# Tuning a two-helix minibinder against a nitroreductase

The binder covers a mixed patch of this nitroreductase, where loops, helices and short strands present hydrophobic side chains interspersed with arginines and polar groups. It has 64 residues, and its first helix makes most of the contacts.

Target sequence: MTSVDDYLPSPSDWVRHQVEQIAETGTTASVDILGRPVVLVTMRGARTGAVRKVPLMRVERDGVYAAVASQGGRPDHPQWYHNLRAHPEVELQDGTDRFRAHARELGPEERAEWWPVCVAAFPPYAQYQEKTDRVIPVFLLERV

Starting binder: NDQEEADSYGLQYFGYAFGAVEEDLEEVRRRPGSPGAAALLRRTLRFLRRLLRAFRAFLRRIAQ

Backbone model:
């Protein structure tokens, strides 16, 4: 077990330590990215079916969450995009609230409605979209 | 494989982290000279230094 305050390792280690801290405290409020809140999505890997725990930027409106596959504006989708396409049943944790959800990739019209919500939650998404030819996918995570 | 997938999650995290730094720096530029801007700048630069160290270590790892 590694102290979060002394930790500045590789990005994989950051993800692992965030997941461990959420588990230890029981709440996603125990972690952040420079003050921005995250949620924890537990999903199955697309190829192996193995359990993956992925912290994502928190985007929420009226009890519905959005997962934005920005990969920082890179041209390829993040691996979890493929996970959600293959295995849309996930668990979502926001704060102490843990529940099952279904991931649904938005088509162009619904994405246009939600994109401003995503940008309001994390303004850098607008810059990422401007810097890539890829239309950054958005999933809704809806409680089941 | 598990390592390639973990590297993908790392790349996403760097996207969030650099994006947050850029957003905070832009906020500082919008409010020059305010006490809140100075505190935000110091916090952001401290985080950025840690972020750059982690990013360089990550790049070395995936280059091997």
């Amino acid at each position: 077990m590694t102290s979060v305050d002394d930790y500045l390792p590789s990005p994989s280690d950051w993800v692992r330590h965030q997941v461990e801290q959420i588990a230890e405290t029981g709440t996603t409020a125990s972690v952040d990215i420079l003050g921005r809140p995250v949620v924890l999505v537990t999903m199955r890997g697309a190829r192996t079916g193995a359990v993956r725990k992925v912290p994502l930027m928190r985007v929420e409106r009226d009890g519905v969450y959005a997962a934005v596959a920005s990969q920082g504006g890179r041209p390829d989708h993040p691996q979890w995009y493929h996970n959600l396409r293959a295995h849309p049943e996930v668990e979502l944790q926001d704060g102490t609230d843990r529940f099952r959800a279904h991931a649904r990739e938005l088509g162009p019209e619904e994405r246009a409605e939600w994109w401003p919500v995503c940008v309001a939650a994390f303004p850098p998404y607008a810059q990422y979209q401007e810097k890539t030819d890829r239309v950054i996918p958005v999933f809704l995570l809806e409680r089941v | 494989n598990d390592q390639e997938e973990a590297d993908s999650y790392g790349l996403q995290y760097f996207g969030y982290a650099f994006g947050a730094v850029e957003e905070d720096l832009e906020e500082v530029r919008r409010r020059p000279g305010s006490p809140g801007a100075a505190a935000l700048l110091r916090r952001t630069l401290r985080f950025l230094r840690r972020l750059l160290r982690a990013f360089r270590a990550f790049l070395r790892r995936i280059a091997q």

Every structure and binding verdict here comes from computation, not experiment. Each step mutates the current lead, the best design so far, and is judged against it. Target residues are always labelled as such; the rest are the binder's.

## Step 1: F14N

F14, in the first helix, rests against target P11. Asparagine here is strongly disfavored by the calculation, and no reliable complex emerges. A small polar amide probably cannot replace the ring's hydrophobic contact.

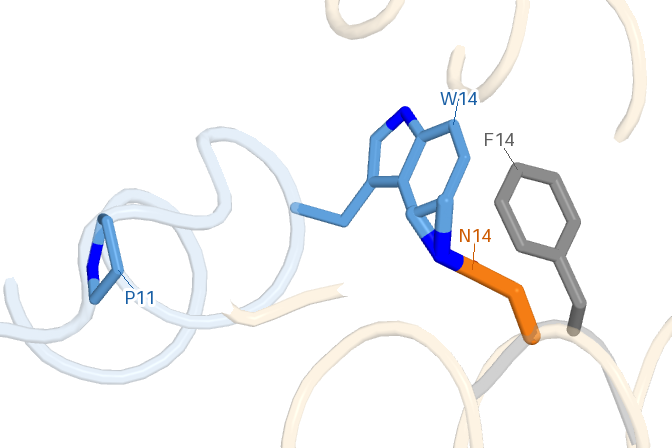
F14N near target P11 and W14, with the old side chain gray, the new one orange and target residues blue. In every panel, a dashed line is a polar contact in that particular model; the text counts only contacts that most of the models share.

## Step 2: Y9D and Q12D

Y9 lies against target V54 and W80 and hydrogen-bonds to target N83, while Q12 bonds to target W80. The double mutant is predicted to bind more tightly and becomes the current lead.

D9 forms a salt bridge with target R52, which D2 and E5 release, and bonds to the backbone of target W80. D12 keeps its bond to target W80 and adds target Q71 and P78. Short hydrogen-bond acceptors seem to suit this polar area, though neither mutation can claim the gain alone.

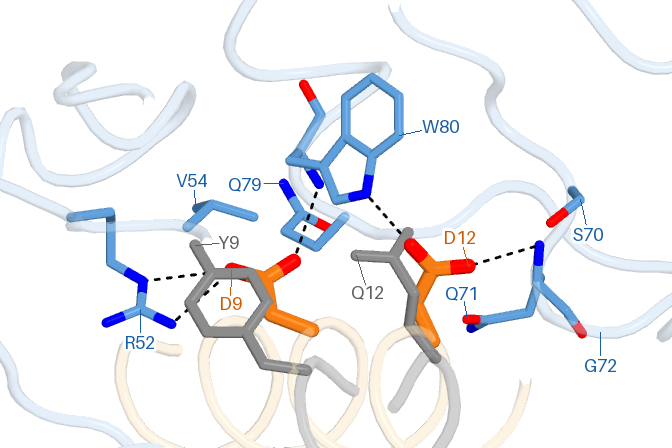
Y9D and Q12D among target R52, Q71, Q79 and W80.

## Step 3: R43Y

R43, on the second helix, leans on target L34. Tyrosine underperforms badly in silico, leaving the binder's position uncertain. A rigid ring may fit poorly here, but the contacts do not establish that.

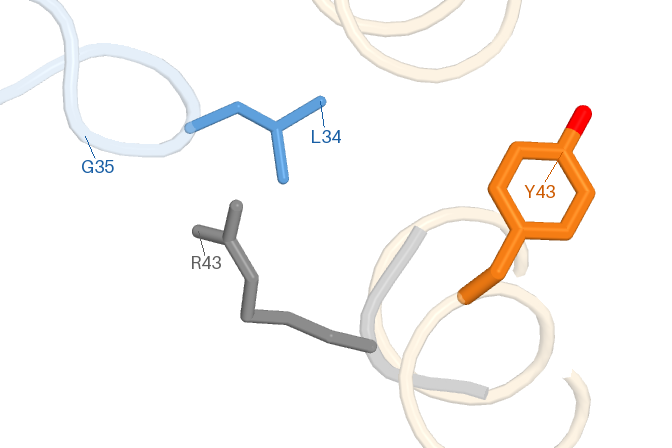
R43Y, overlaid on the earlier pose, beside target L34 and G35.

## Step 4: N1E, D2V, L11S and R50F

D2 touches target L8 and hydrogen-bonds to target T48. N1, L11 and R50 only graze target R47, Q71 and W14, respectively. The variant is far inferior by the score.

S11 bonds to target R74 and F50 meets target W14, but E1 and V2 find no lasting partner, and the D9 bridge to target R52 disappears. Losing polar attachments near the N-terminus may outweigh the additions.

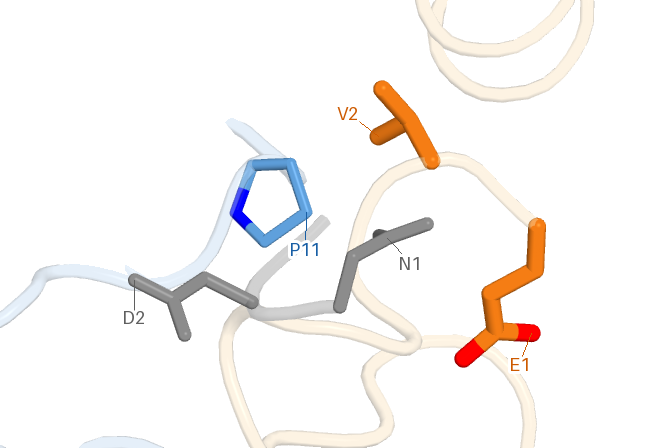
N1E and D2V near target P11, with the old binder overlaid on the new pose.

## Step 5: A20I

A20, in the first helix, nestles against target L34 and R36. With isoleucine, predicted binding is much weaker and no dependable pose remains. The branched side chain is probably too bulky for such a close approach.

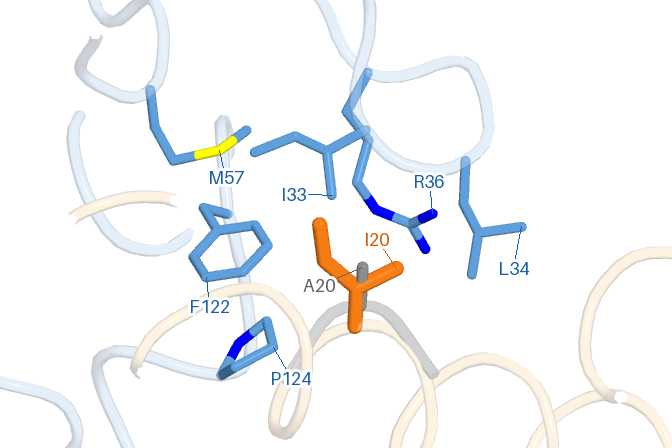
A20I, overlaid on the earlier pose, among target L34, R36, M57 and F122.

## Step 6: Y16L, D24T, A54G and F58Y

Y16 contacts target I33, L56, M57 and Y125, and D24 pairs with target R36. On the second helix, A54 touches target W14, and F58 covers target P11 and S12. The calculation heavily disfavors this set and cannot place the binder with confidence. Removing a charge pair and putting glycine in a helix are both plausible costs.

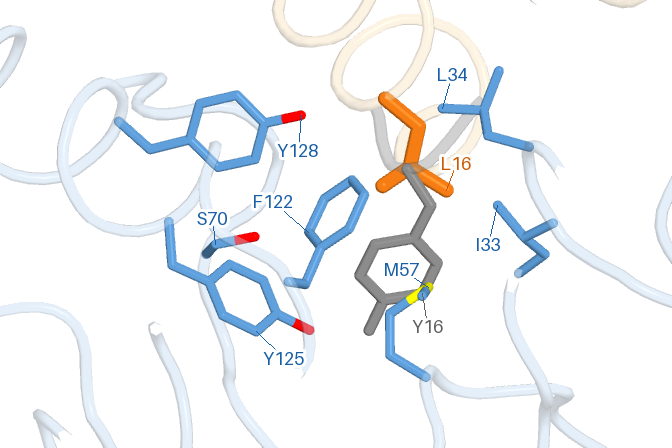
Y16L surrounded by target I33, M57, S70, F122 and Y125.

## Step 7: A17I, A20G, R43K and L51E

A17 brushes target I33, A20 meets target L34 and R36, R43 touches target L34, and L51 lies on target W14. This variant also falls far behind in silico, without a convincing complex. Glutamate against a tryptophan may be costly, as may a flexible glycine, but the effects cannot be separated.

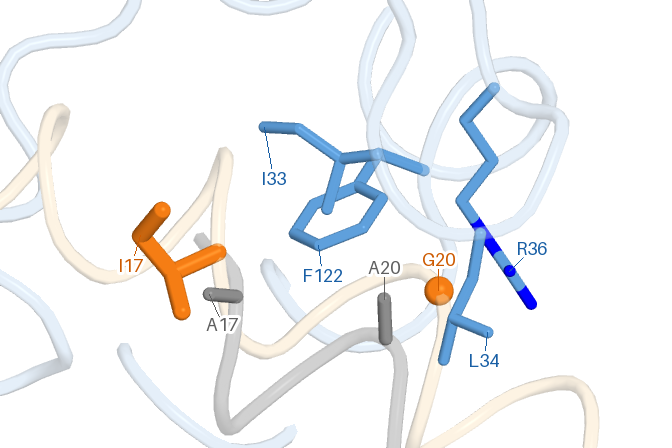
A17I and A20G, overlaid on the earlier pose, near target I33, L34, R36 and F122.

## Step 8: Y16D

Y16 fills the space beside target I33, L56, M57 and Y125. Aspartate outperforms it in silico, giving a new lead.

D16 touches target M57 and F122 and hydrogen-bonds to target S70. A17 now reaches target W14 and I33, while A20 trades target L34 for F122. A short polar residue may let the helix settle more snugly, even among hydrophobic neighbors.

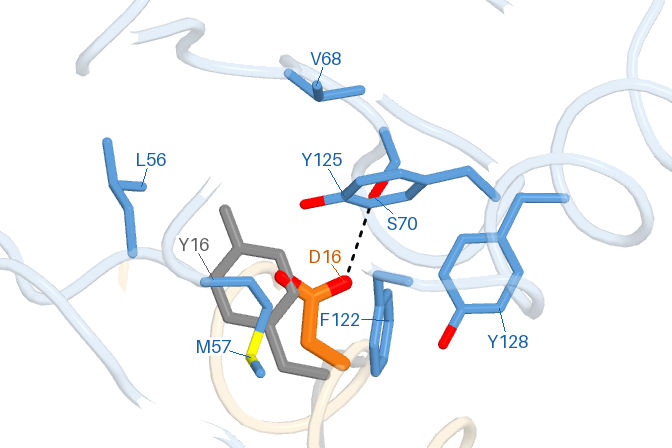
Y16D near target M57, S70, F122 and Y125.

## Step 9: E27R and R31N

Neither E27, late in the first helix, nor R31, in the connecting loop, has a stable target contact. Predicted binding is essentially unchanged, and the lead stays. R27 approaches the like-charged target R36 at no evident cost and N31 remains free, suggesting that both positions are peripheral.

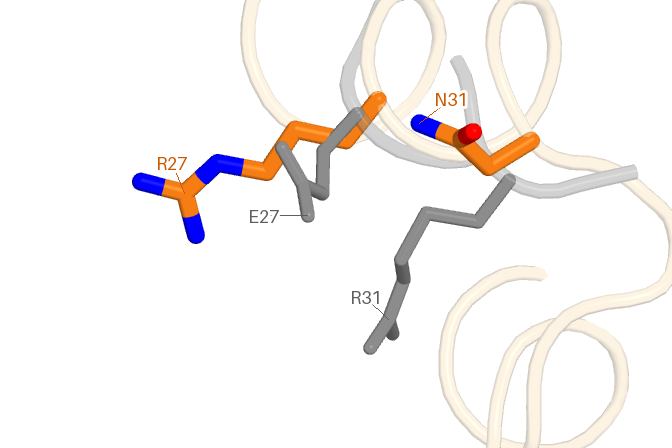
E27R and R31N, with no target residue close enough to draw.

## Step 10: E5F, A6W, A20F and D24E

E5 pairs with target R47 and touches target Q79, and A6 meets target P11. A20 sits against target R36 and F122, while D24 pairs with target R36. The combination is much inferior by the score.

The new rings all find partners, with F20 adding target I33 and M57, and E24 preserves its salt bridge. However, the bridges from position 5 to target R47 and from E23 to target R36 vanish. Extra bulk apparently fails to repay the lost charge pairing.

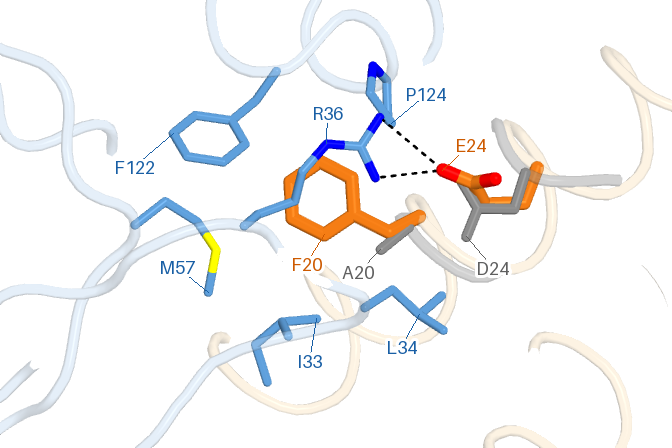
A20F and D24E beside target I33, R36, M57 and F122.

## Step 11: G19A, R43K, T44N and R61V

The backbone of G19 hydrogen-bonds to target Y128. R43 and T44 skim target L34, while R61 touches target P11 and pairs with target D13. The variant is predicted to bind far more weakly, with no trustworthy pose. Even a methyl group might crowd position 19, although the other mutations could be responsible.

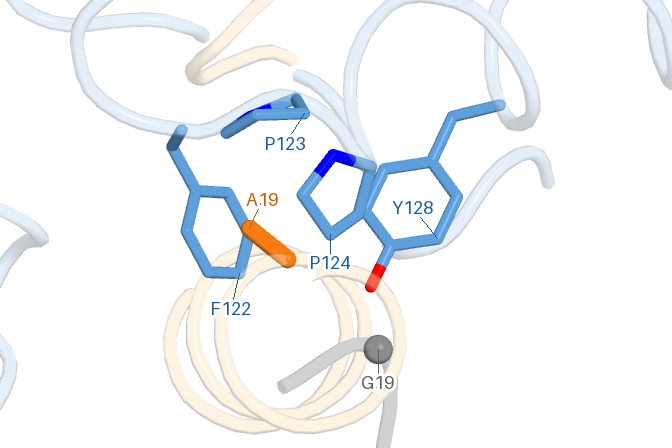
G19A, overlaid on the earlier pose, near target F122, P123, P124 and Y128.

## Step 12: D7R

D7, in the first helix, makes only glancing contact with target P11. Reversing its charge is neither favored nor disfavored by the calculation, and is not kept. R7 has no persistent partner, which probably explains the indifference.

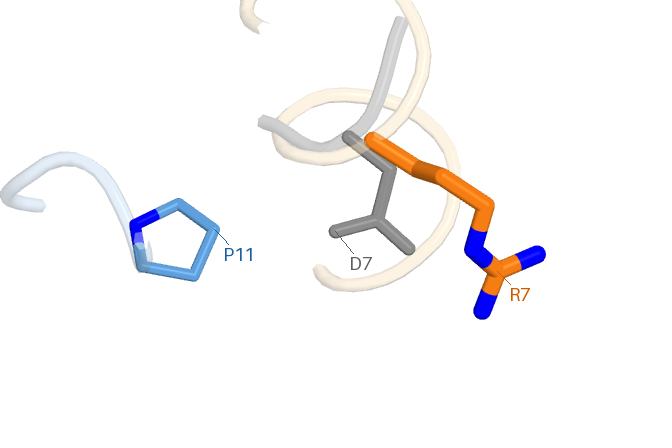
D7R near target P11.

## Step 13: G10A

G10, also in the first helix, has no regular target contact. Alanine performs about equally in silico, so the lead is unchanged. Its methyl lightly touches target S10, S12 and V15, and D2 regains target R52, evidently to little effect.

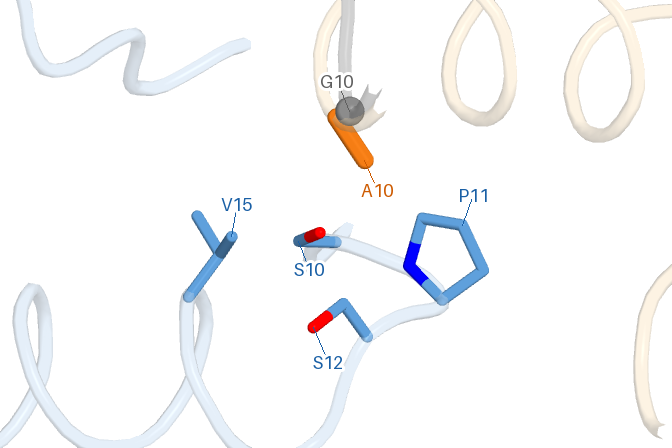
G10A beside target S10, P11, S12 and V15.

## Step 14: F14L and L51F

F14 lies against target S12 and W14, and L51 also contacts target W14. Swapping their side chains sharply weakens predicted binding.

L14 still reaches target P11 and W14, but F51 loses contact, and D2 leaves target L8 and T48. As step 1 hinted, shape may matter here, beyond simply being hydrophobic.

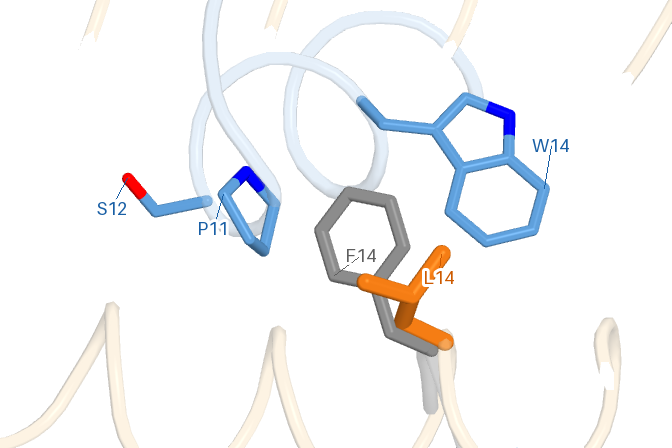
F14L against target P11, S12 and W14.

## Step 15: D7R, G10A, D16N and E23H

D7 grazes target P11 and G10 lacks a partner. D16 touches target M57 and F122 and bonds to target S70, while E23 pairs with target R36 and lies on target P123 and P124. The variant is superior by the score, and all four mutations enter the lead.

N16 keeps the packing without the bond to target S70. H23 hydrogen-bonds to target R36 and stays on target P123, while R7 and A10 make only light contact. Since D7R and G10A were neutral alone, the gain plausibly comes from position 16, position 23 or the combination. A neutral amide may be easier to bury than aspartate.

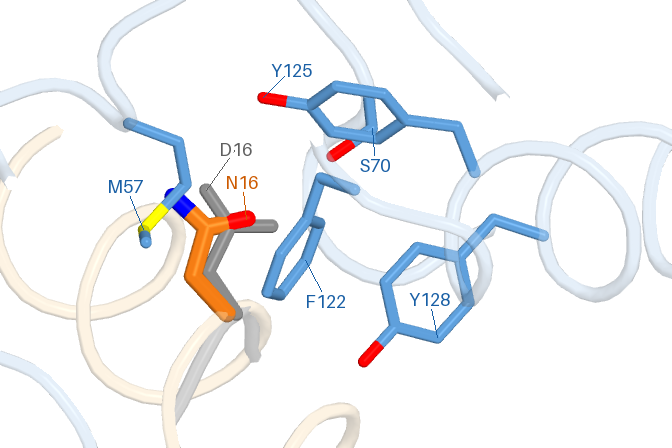
D16N among target M57, S70, F122, Y125 and Y128.

## Step 16: V21A and R61S

V21 touches target L34, and R61 pairs with target D13 while sitting near the like-charged target R16. The calculation rates the variant about level with the lead, which stays. A21 and S61 just brush target L34 and P11, respectively. Losing an attraction and a repulsion together may balance out.

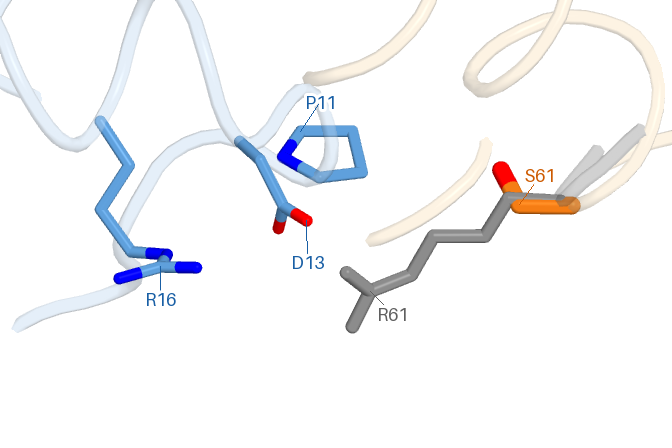
R61S near target P11, D13 and R16.

## Step 17: A6D, D12Q, G15I and N16P

A6 touches target P11, and D12 engages target Q71, P78 and W80. The backbone of G15 bonds to target Y128, and N16 meets target M57 and F122. This set underperforms by a wide margin in silico.

D6 gains a bridge to target R52, Q12 still bonds to target Q71 and W80, and I15 keeps the backbone bond. P16 adds target I33, but D2 lets go of target L8 and its bond to target T48. Proline in mid-helix and bulk replacing glycine are likely liabilities.

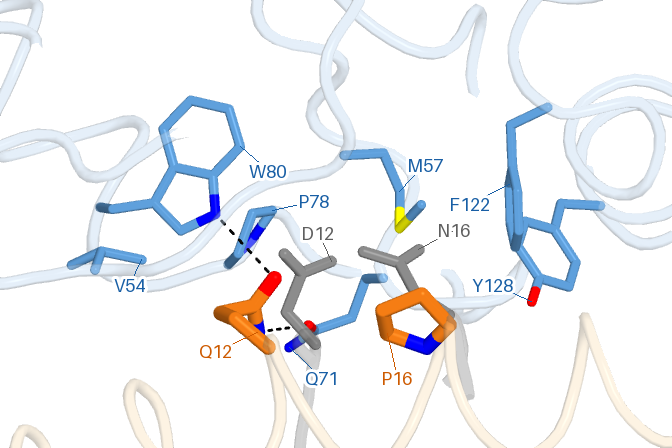
D12Q and N16P near target M57, Q71, W80 and F122.

## Step 18: S8W and R43L

S8 hydrogen-bonds to target Q71 and the backbone of target Q79, and R43 rests on target L34. Predicted binding holds roughly steady, and neither mutation is kept.

W8 retains only the backbone bond to target Q71, and L43 makes faint contact with target L34. D9 takes over target R52 from D2 and E5. Neither original side chain appears essential.

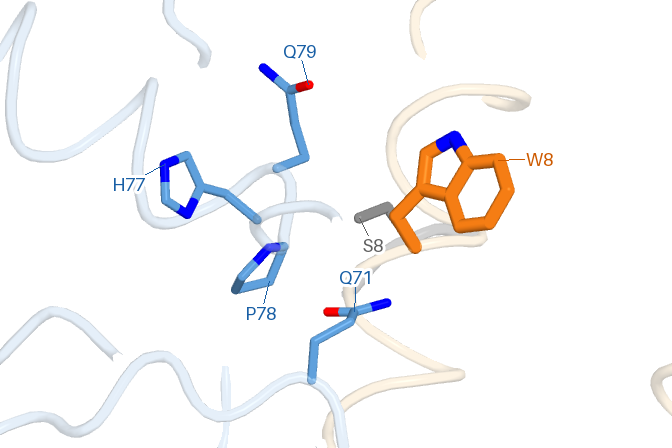
S8W beside target Q71, H77, P78 and Q79.

## Step 19: E5R and T44I

E5 forms salt bridges with target R47 and R52 and touches target Q79, while T44 skims target L34. The pair is strongly disfavored by the calculation.

I44 remains marginal, but R5 now faces the positive target R47, and D2 detaches from target L8 and T48. Charge repulsion is the likeliest explanation.

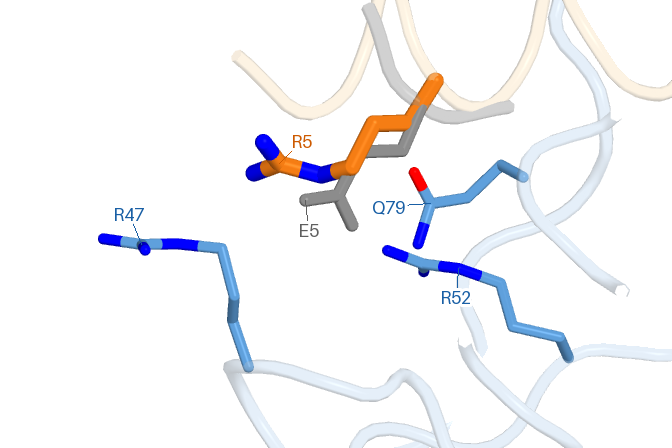
E5R near target R47, R52 and Q79.

## What this target wants

The best design comes from step 15 and carries D7R, Y9D, G10A, Q12D, Y16N and E23H. It is predicted to bind far more tightly than the start, with a confidently modelled interface.

Final binder: NDQEEARSDALDYFGNAFGAVEHDLEEVRRRPGSPGAAALLRRTLRFLRRLLRAFRAFLRRIAQ

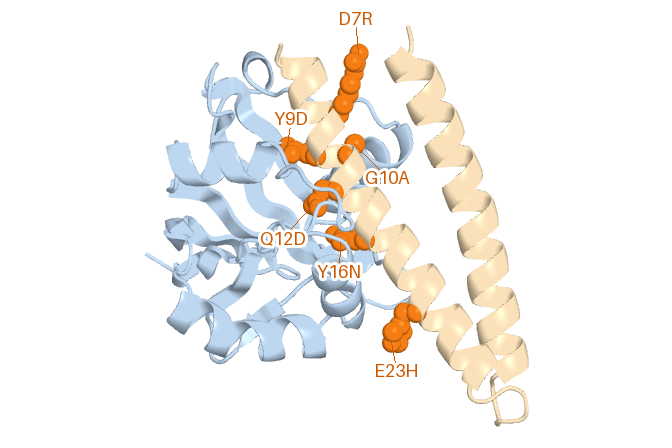
The final complex, with the target pale blue, the binder pale orange and side chains that differ from the start as orange spheres.

The predictions favor an acidic start to the first helix, with D2 and E5 by target R52, E5 also meeting target R47, and D9 and D12 bonding around target Q71, Q79 and W80. Further along, they favor a short polar residue at 16, alanine at 20, and H23 and D24 facing target R36. G15 and G19 offer their backbones to target Y128, though neither was mutated alone.

Hydrophobic contact comes from Y13, F14, F47, L51 and F58, across the surface around target P11, W14 and I33. Phenylalanine is the favored choice at 14, while positions 7, 8, 10, 21, 27, 31 and 61 tolerate the replacements tried.

The calculations argue against asparagine at 14, bulk at 20 and tyrosine at 43. Less directly, they warn against positive charge at 5 and proline at 16.